# Shaping a minibinder for a DUF7253 domain-containing protein

The surface in question belongs to a DUF7253 domain-containing protein and comprises a short helix, several neighbouring strands and nearby loops. The binder is a 90-residue miniprotein.

Target sequence: MSRFYGAIGFARQEQTAPGVYSDTIVEKDYRGELIQNMVRWDSKDSVNDDMRISNTLSIIADPYSQNHISEMRYVVWLGKKWKITSVTVERPRLKLELGGLYQ

Starting binder: QKVYKVERARRVELVPKNGKPRKVSTLYIYEFRREGEPPLYAVFDKNGKIKKILTQEQLNRLIRRLMDRALKKGYVLKIPAFDFMEIEIQ

Backbone model:
Amino acid sequence: MSRFYGAIGFARQEQTAPGVYSDTIVEKDYRGELIQNMVRWDSKDSVNDDMRISNTLSIIADPYSQNHISEMRYVVWLGKKWKITSVTVERPRLKLELGGLYQ
Amino acid sequence: QKVYKVERARRVELVPKNGKPRKVSTLYIYEFRREGEPPLYAVFDKNGKIKKILTQEQLNRLIRRLMDRALKKGYVLKIPAFDFMEIEIQ
Repeated sequence: MSRFYGAIGFARQEQTAPGVYSDTIVEKDYRGELIQNMVRWDSKDSVNDDMRISNTLSIIADPYSQNHISEMRYVVWLGKKWKITSVTVERPRLKLELGGLYQ
Repeated sequence: QKVYKVERARRVELVPKNGKPRKVSTLYIYEFRREGEPPLYAVFDKNGKIKKILTQEQLNRLIRRLMDRALKKGYVLKIPAFDFMEIEIQ
């Protein structure tokens, strides 16, 4: 478990031309704790094994993050953007599961 | 030929904090996006019936209301990601 301070990327929909919409990234900084553990095996079909190492980031929520959860896309950590795959709301915290790299 | 993409499917769950799930309220939310158009979010109930079609802002407000309800009732709001699906329509 390690202290975290870093950016979270939100994708906001904005009109870039008449009738044209695209995502615009808003980055805001958050404080929290990173928990690195959790290995999961896919057991639905014994032919395919799936080994995962997942990181859980617990951030201290603010009004912006609480009102823009559906826009959350990635966390900047170790100089890279990591995809947010799940959000659990446990006030005053948001628990974010991180996956692969964000494109 | 038109192709509609389901970019993101989410299951929104309200789960009791004490680990005694007597009922889980579940909504299924599918993000629909056509090229050059804003995304829309179709909300389905557990029976597969469409309840609502929302803009991103309307979805944000719905999630906020669910967060407030979860806090008042001692529930946890969970939003696990689904893999997206592609739907082709001829």

All structures here are computed, and the effect of each change is inferred from the modelled interface rather than measured. Each design is compared with the reference, meaning the best design so far. Changed residues always belong to the binder. The starting binder, our first reference, has no reliable placement on the target.

## 1. Gln56 to Lys and Ile79 to Val

Gln56 lies in the binder's helix and Ile79 in its fifth strand, neither with dependable contacts. Owing to these changes, the predicted complex weakens. The pose remains uncertain, so contacts offer no explanation.

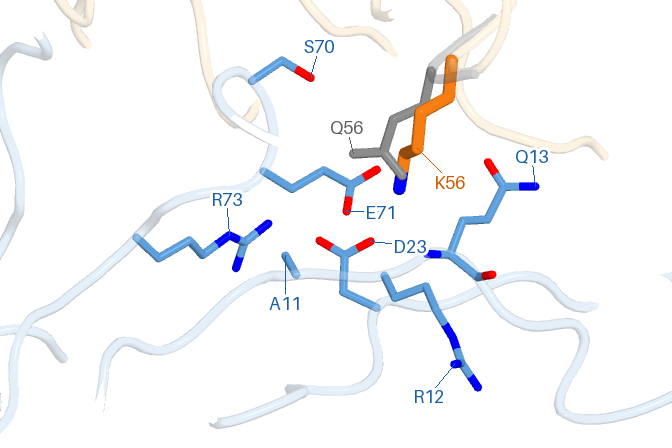
Gln56 to Lys near target Gln13, Ser70 and Glu71, with the old side chain gray, the new one orange and target residues blue. Throughout, dashed lines are the polar contacts of just the one model drawn; only those that persist from model to model count as bonds in the text.

## 2. Asn60 to Thr and Lys78 to Ser

Helix residue Asn60 and fifth-strand Lys78, both without known partners, become smaller hydroxyl residues. On assessment, the binder is predicted to underperform the reference. It still does not settle on the target.

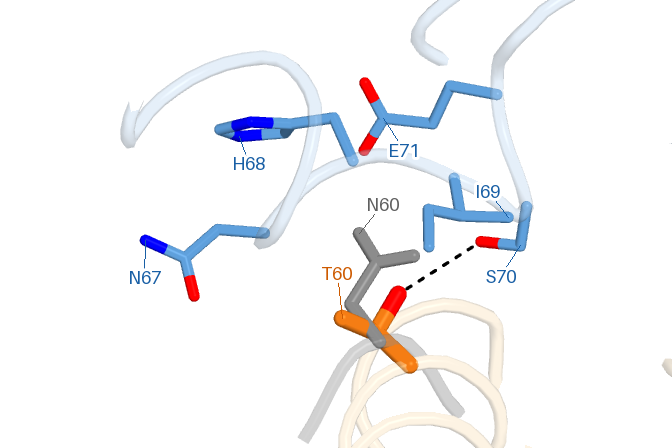
Asn60 to Thr, with target Asn67, Ser70 and Glu71.

## 3. Arg33 to Lys and Leu59 to Lys

Neither Arg33, in the second strand, nor Leu59, in the helix, has an established contact. One would expect this variant to bind about as tightly as the reference. Its placement remains unresolved.

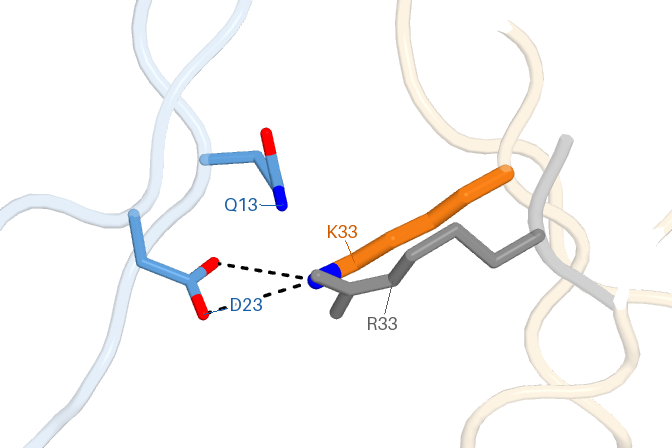
Arg33 to Lys, with target Gln13 and Asp23.

## 4. Arg10 to Glu and Asn60 to Thr

A charge reversal in the first strand accompanies threonine in the helix, both at positions with undefined contacts. The variant shows poorer predicted binding. Without a trustworthy pose, we cannot say why.

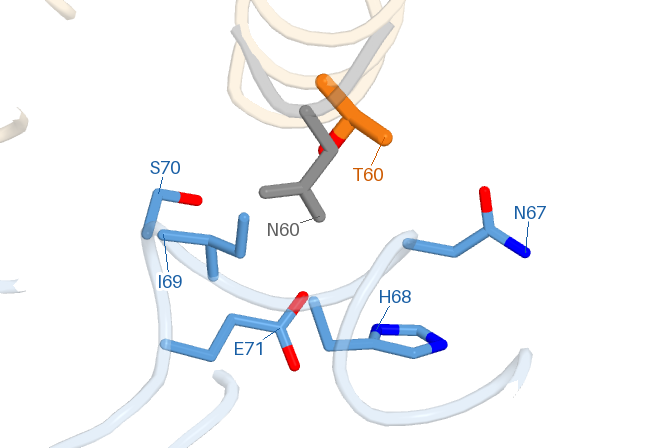
Asn60 to Thr, shown beside target residues Asn67 to Glu71.

## 5. Arg8 to Leu and Arg33 to Ser

Two strand arginines with no assignable partners give way to neutral residues. With both charges removed, the modelled complex weakens. No clear interface emerges to account for it.

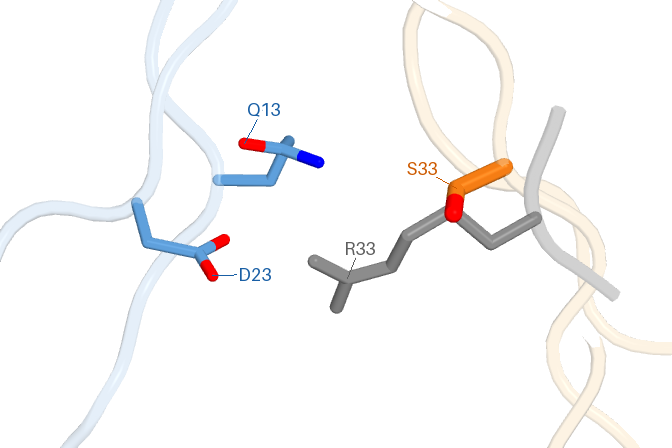
Arg33 to Ser, with target Gln13 and Asp23.

## 6. Asn60 to Leu and Ala81 to Val

Helix residue Asn60 and fifth-strand Ala81, still without defined contacts, become more hydrophobic. This binder is predicted to fall short of the reference. Its pose is again uncertain, and the starting sequence stays in place.

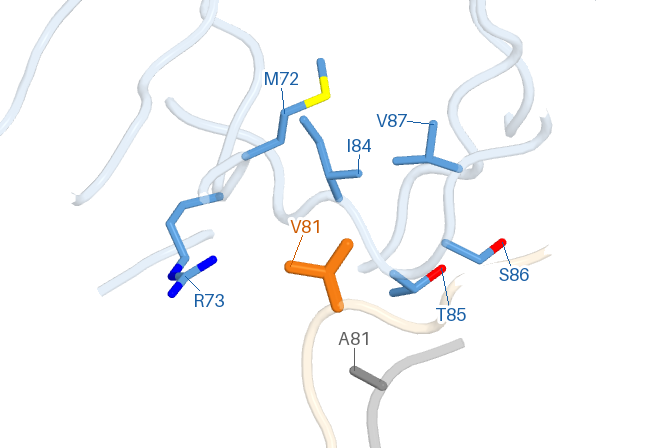
Ala81 to Val near target Thr85, Ser86 and Val87, with the old binder laid onto the new pose.

## 7. Leu77 to Phe

Leu77, in the fifth strand, has no reliable partner. One would expect the Phe77 variant to bind more tightly, and it becomes the reference.

A defined pose now appears. Phe77 forms a backbone-to-backbone hydrogen bond with target Val89, as paired strands do, and rests its side chain against that valine. Leucine has the same backbone, so the larger nonpolar ring probably helps this arrangement settle.

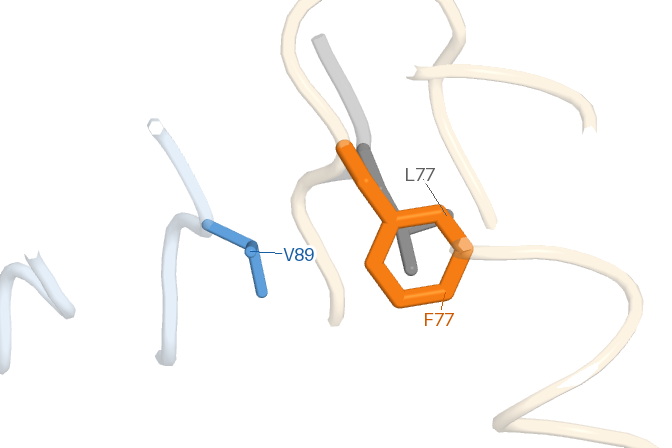
Leu77 to Phe, with target Val89.

## 8. Asn60 to Gln

In the new reference, Asn60 hydrogen-bonds to Ser70 and Glu71 of the target helix. The Gln60 variant shows poorer predicted binding, and the pose becomes unreliable. Glutamine keeps the amide but adds a methylene, which suggests that reach matters as well as polarity.

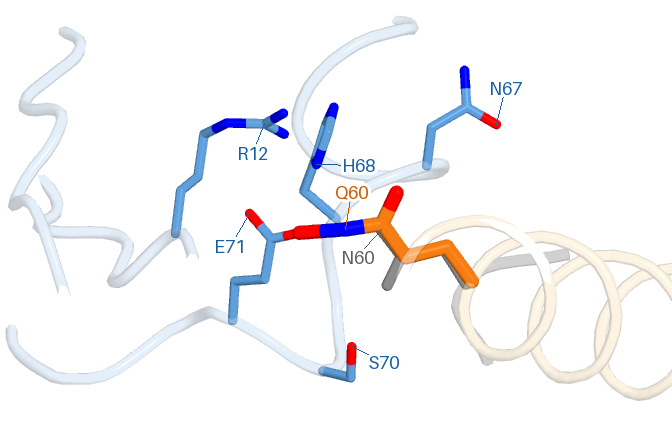
Asn60 to Gln, with target Asn67, Ser70 and Glu71.

## 9. Lys78 to Glu

Lys78 lies against target Thr88. Owing to the charge reversal, the predicted complex weakens, and its placement becomes doubtful. Glutamate's shorter hydrocarbon stem may cover the threonine less well, although the charge could also matter.

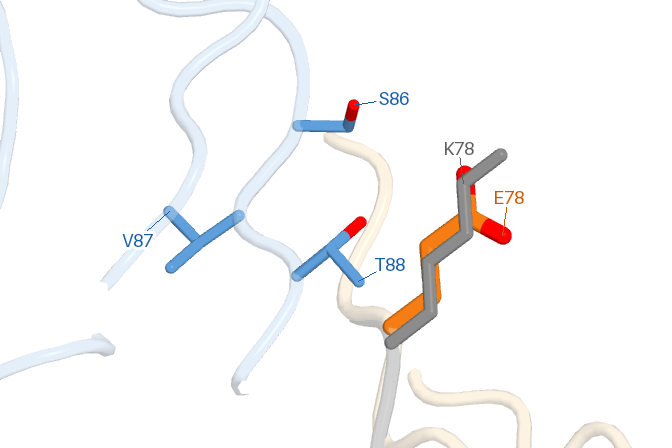
Lys78 to Glu, with target Ser86, Val87 and Thr88.

## 10. Glu37 to Leu and Phe77 to Thr

Loop residue Glu37 only grazes target Tyr21, whereas Phe77 pairs with and leans on target Val89. This binder is predicted to underperform the reference by a wide margin, with no dependable pose. Trading the ring for a small polar side chain is a plausible cause, but the changes are not separated.

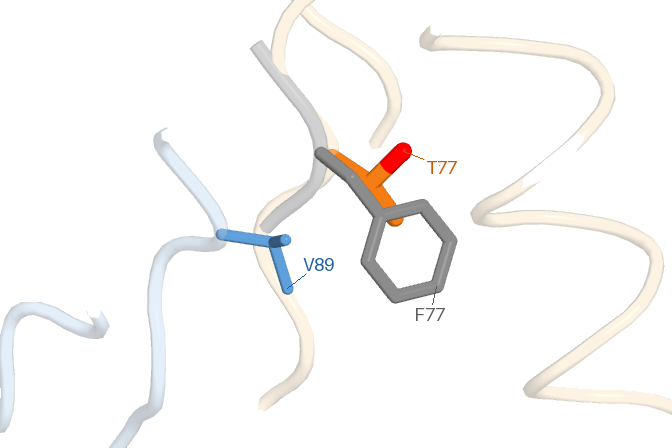
Phe77 to Thr, with target Val89.

## 11. Gln56 to Asp and Phe82 to His

Gln56 touches target Gln13 and hydrogen-bonds to its backbone, while loop residue Phe82 sits against target Ser70. One would expect this variant to bind far more weakly. The pose dissolves. Aspartate cannot donate glutamine's hydrogen bond and may repel nearby target Glu71, though His82 could contribute too.

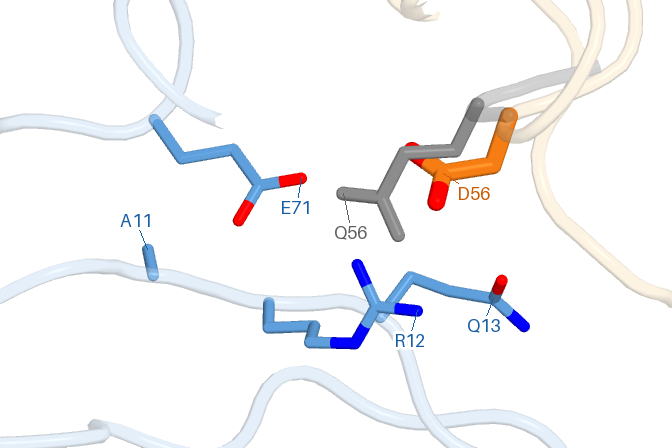
Gln56 to Asp, with target Arg12, Gln13 and Glu71.

## 12. Pro39 to Ser and Pro80 to Thr

Loop residue Pro39 rests on target Gln13, and fifth-strand Pro80 brushes target Thr85 and Ser86. The variant shows better predicted binding, so both changes carry forward.

Ser39 hydrogen-bonds to target Gln13 through both backbone and side chain. Thr80 settles against target Ser86, although binder Ala81 loses its packing on target Thr85. Replacing proline frees a backbone NH and generally suits a strand, so either change could be helping.

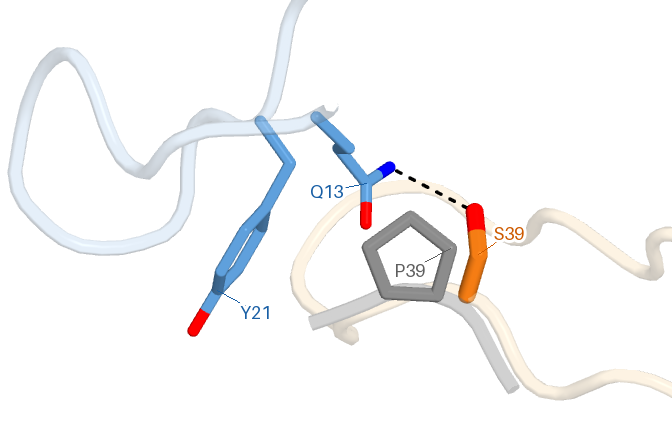
Pro39 to Ser, with target Gln13 and Tyr21.

## 13. Glu35 to Ile

Loop residue Glu35 makes only glancing contact with target Gly19. With isoleucine here, the predicted complex holds about as before, and the reference stays. Ile35 finds no steady partner, suggesting that this position is peripheral.

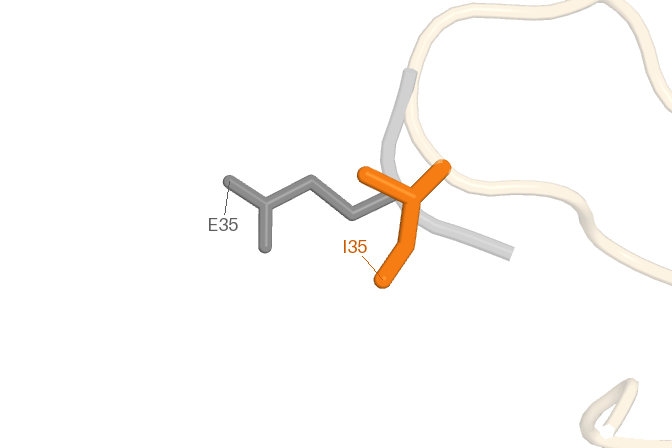
Glu35 to Ile, with no target residue close enough to draw.

## 14. Arg8 to Gln and Gln56 to Lys

Arg8 forms a salt bridge with target Asp23 but also lies against the like-charged target Arg73. Gln56 bonds to the backbone of target Gln13. The binder is predicted to perform much like the reference, which is retained.

Gln8 hydrogen-bonds to the backbone of target Ser70, and Lys56 forms a salt bridge with target Glu71. The new interactions may simply balance those given up.

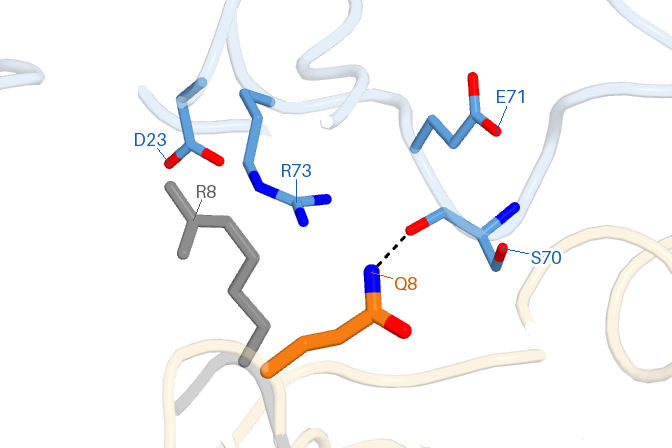
Arg8 to Gln, with target Asp23, Ser70 and Arg73.

## 15. Pro38 to Lys and Val76 to Ile

Loop residue Pro38 lies on target Tyr21, and fifth-strand Val76 just reaches target Thr88. One would expect this variant to bind more tightly, and it becomes the reference.

Both new residues keep the old contacts, but binder Gly36 gains a backbone-to-backbone hydrogen bond with target Tyr21. Removing proline may let the loop adjust, although the effect of Ile76 cannot be separated out.

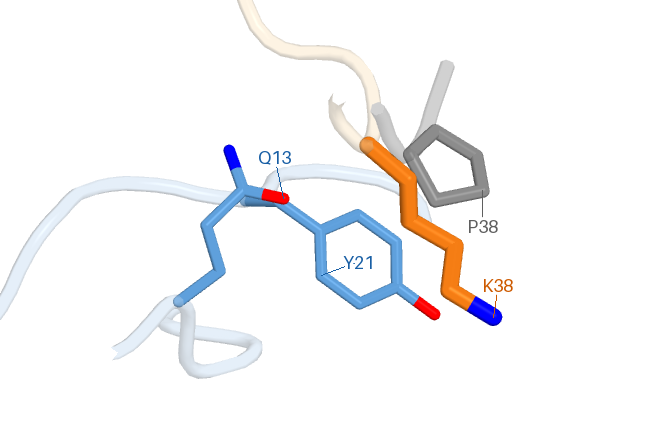
Pro38 to Lys, with target Gln13 and Tyr21.

## 16. Arg8 to Met and Arg10 to Trp

Both arginines sit near the positive target Arg73, and Arg8 also bridges to target Asp23. The variant shows essentially unchanged predicted binding and is not adopted. Met8 lies against target Arg73 and Trp10 against target Ser70. Relief of repulsion may offset the lost salt bridge.

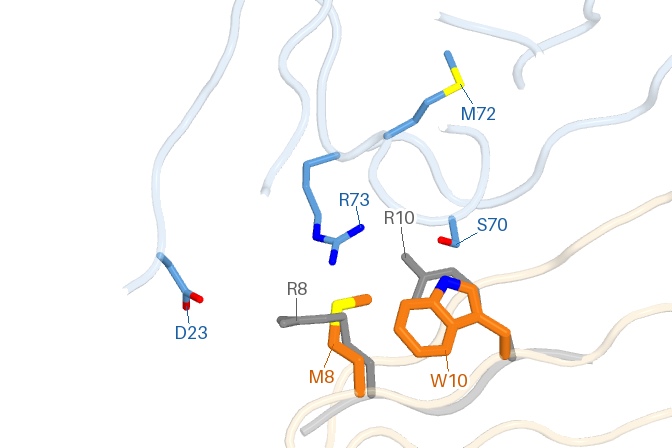
Arg8 to Met and Arg10 to Trp, with target Asp23, Ser70 and Arg73.

## 17. Asn60 to Lys and Phe77 to Val

Asn60 bonds to target Ser70 and Glu71, and Phe77 engages target Val89. Owing to the two changes, the predicted complex weakens greatly.

Lys60 only skims the target helix, while Val77 keeps both kinds of contact with target Val89. Binder Arg10 gains a hydrogen bond, but Arg8 loses its salt bridge, and Leu71 and Thr80 lose packing on the target strand. Losing Asn60's bonds is a likely cause, consistent with design 8, though the smaller Val77 may share responsibility.

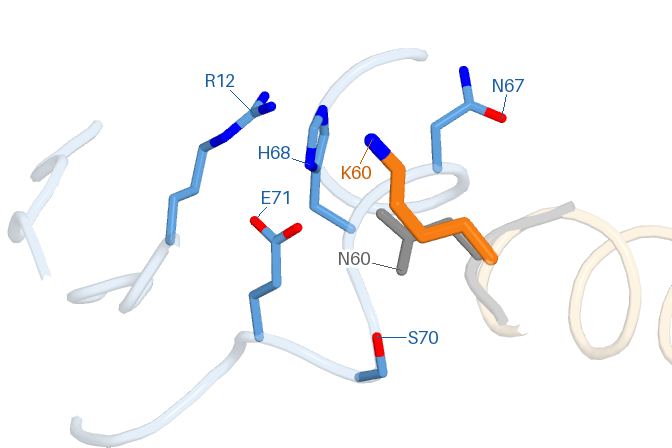
Asn60 to Lys, with target Asn67, His68, Ser70 and Glu71.

## 18. Arg64 to Tyr and Phe77 to Leu

Helix residue Arg64 touches target Gln66, bonds to target Asn67 and sits near the like-charged target Arg91. Phe77 still engages target Val89. The binder is predicted to match the reference, which stays.

Tyr64 packs against target Gln66 and Asn67, and Leu77 preserves the Val89 contacts, so the ring is dispensable in this setting. Binder Gln56, Leu59 and Ile63 gain contacts on the target helix, while Arg8 and Asp68 lose salt bridges and Leu71 loses packing. These shifts may cancel.

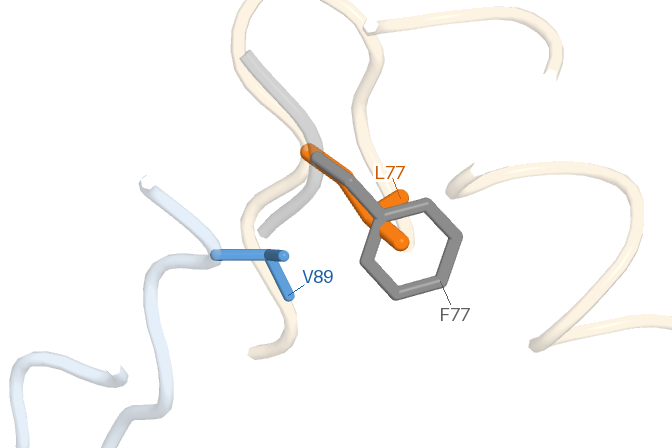
Phe77 to Leu, with target Val89.

## 19. Phe82 to Ile

In the current reference, loop residue Phe82 has no steady target contact. One would expect the Ile82 variant to bind far more tightly, and it becomes the reference.

Ile82 has no steady partner either. Elsewhere, binder Arg10 bonds to the backbone of target Ser70, and Arg33 packs on target Gln13 and bonds to the backbone of target Tyr21. Arg8 loses its salt bridge. The effect is presumably indirect, since local contacts do not explain it.

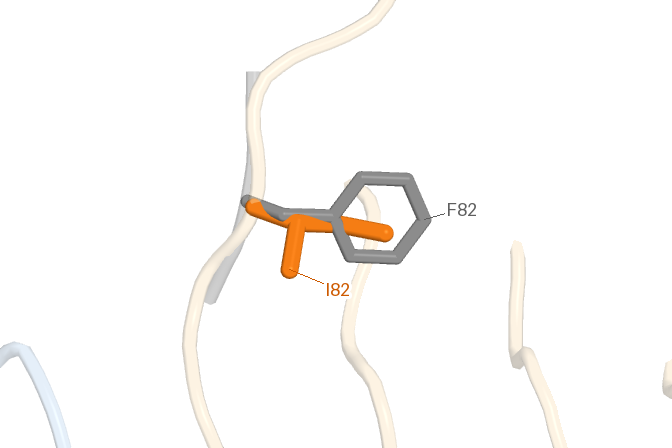
Phe82 to Ile, with no target residue within drawing range.

## The resulting binder

Design 19 is the best overall, with a confidently modelled interface and far better predicted binding than the start. It carries Lys38, Ser39, Ile76, Phe77, Thr80 and Ile82.

Final sequence: QKVYKVERARRVELVPKNGKPRKVSTLYIYEFRREGEKSLYAVFDKNGKIKKILTQEQLNRLIRRLMDRALKKGYIFKITAIDFMEIEIQ

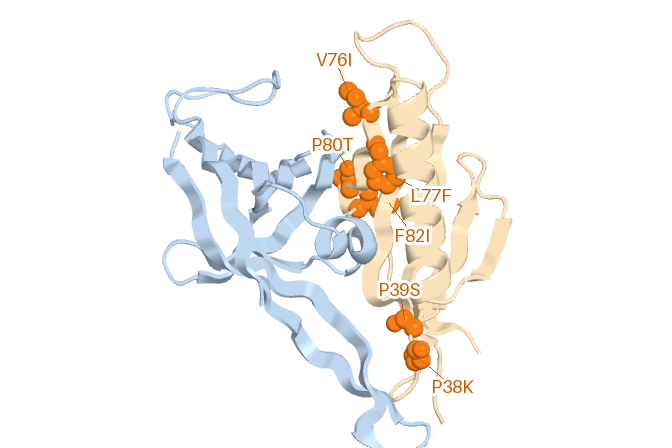
The final complex, with the target pale blue, the binder pale orange and side chains that differ from the start as orange spheres.

## What this target wants

The predictions favor strand pairing backed by nonpolar side chains. Binder Phe77, Ile79 and Ala81 bond to and pack against target Val89, Val87 and Thr85, respectively, while helix residues Met67 and Leu71 also cover Val89. Phenylalanine is the best-supported choice at position 77, with leucine tolerated in one later pairing.

Against the target helix, they favor well-placed polar groups: binder Asn60 for Ser70 and Glu71, supported by Gln56 and by Arg64, which bonds to target Asn67. Binder Glu31, Arg33 and Asp68 supply opposite charges for target Arg73, Asp23 and Arg91. Near target Gln13 and Tyr21, a loop without prolines at 38 and 39 offers hydrogen bonds. Isoleucine is preferred to phenylalanine at 82, while positions 8, 10 and 35 appear tolerant in the docked binder.

The predictions argue against replacing Asn60 or putting glutamate at 78. Threonine or valine at 77 and aspartate at 56 also look unfavorable, though that evidence comes only from paired changes.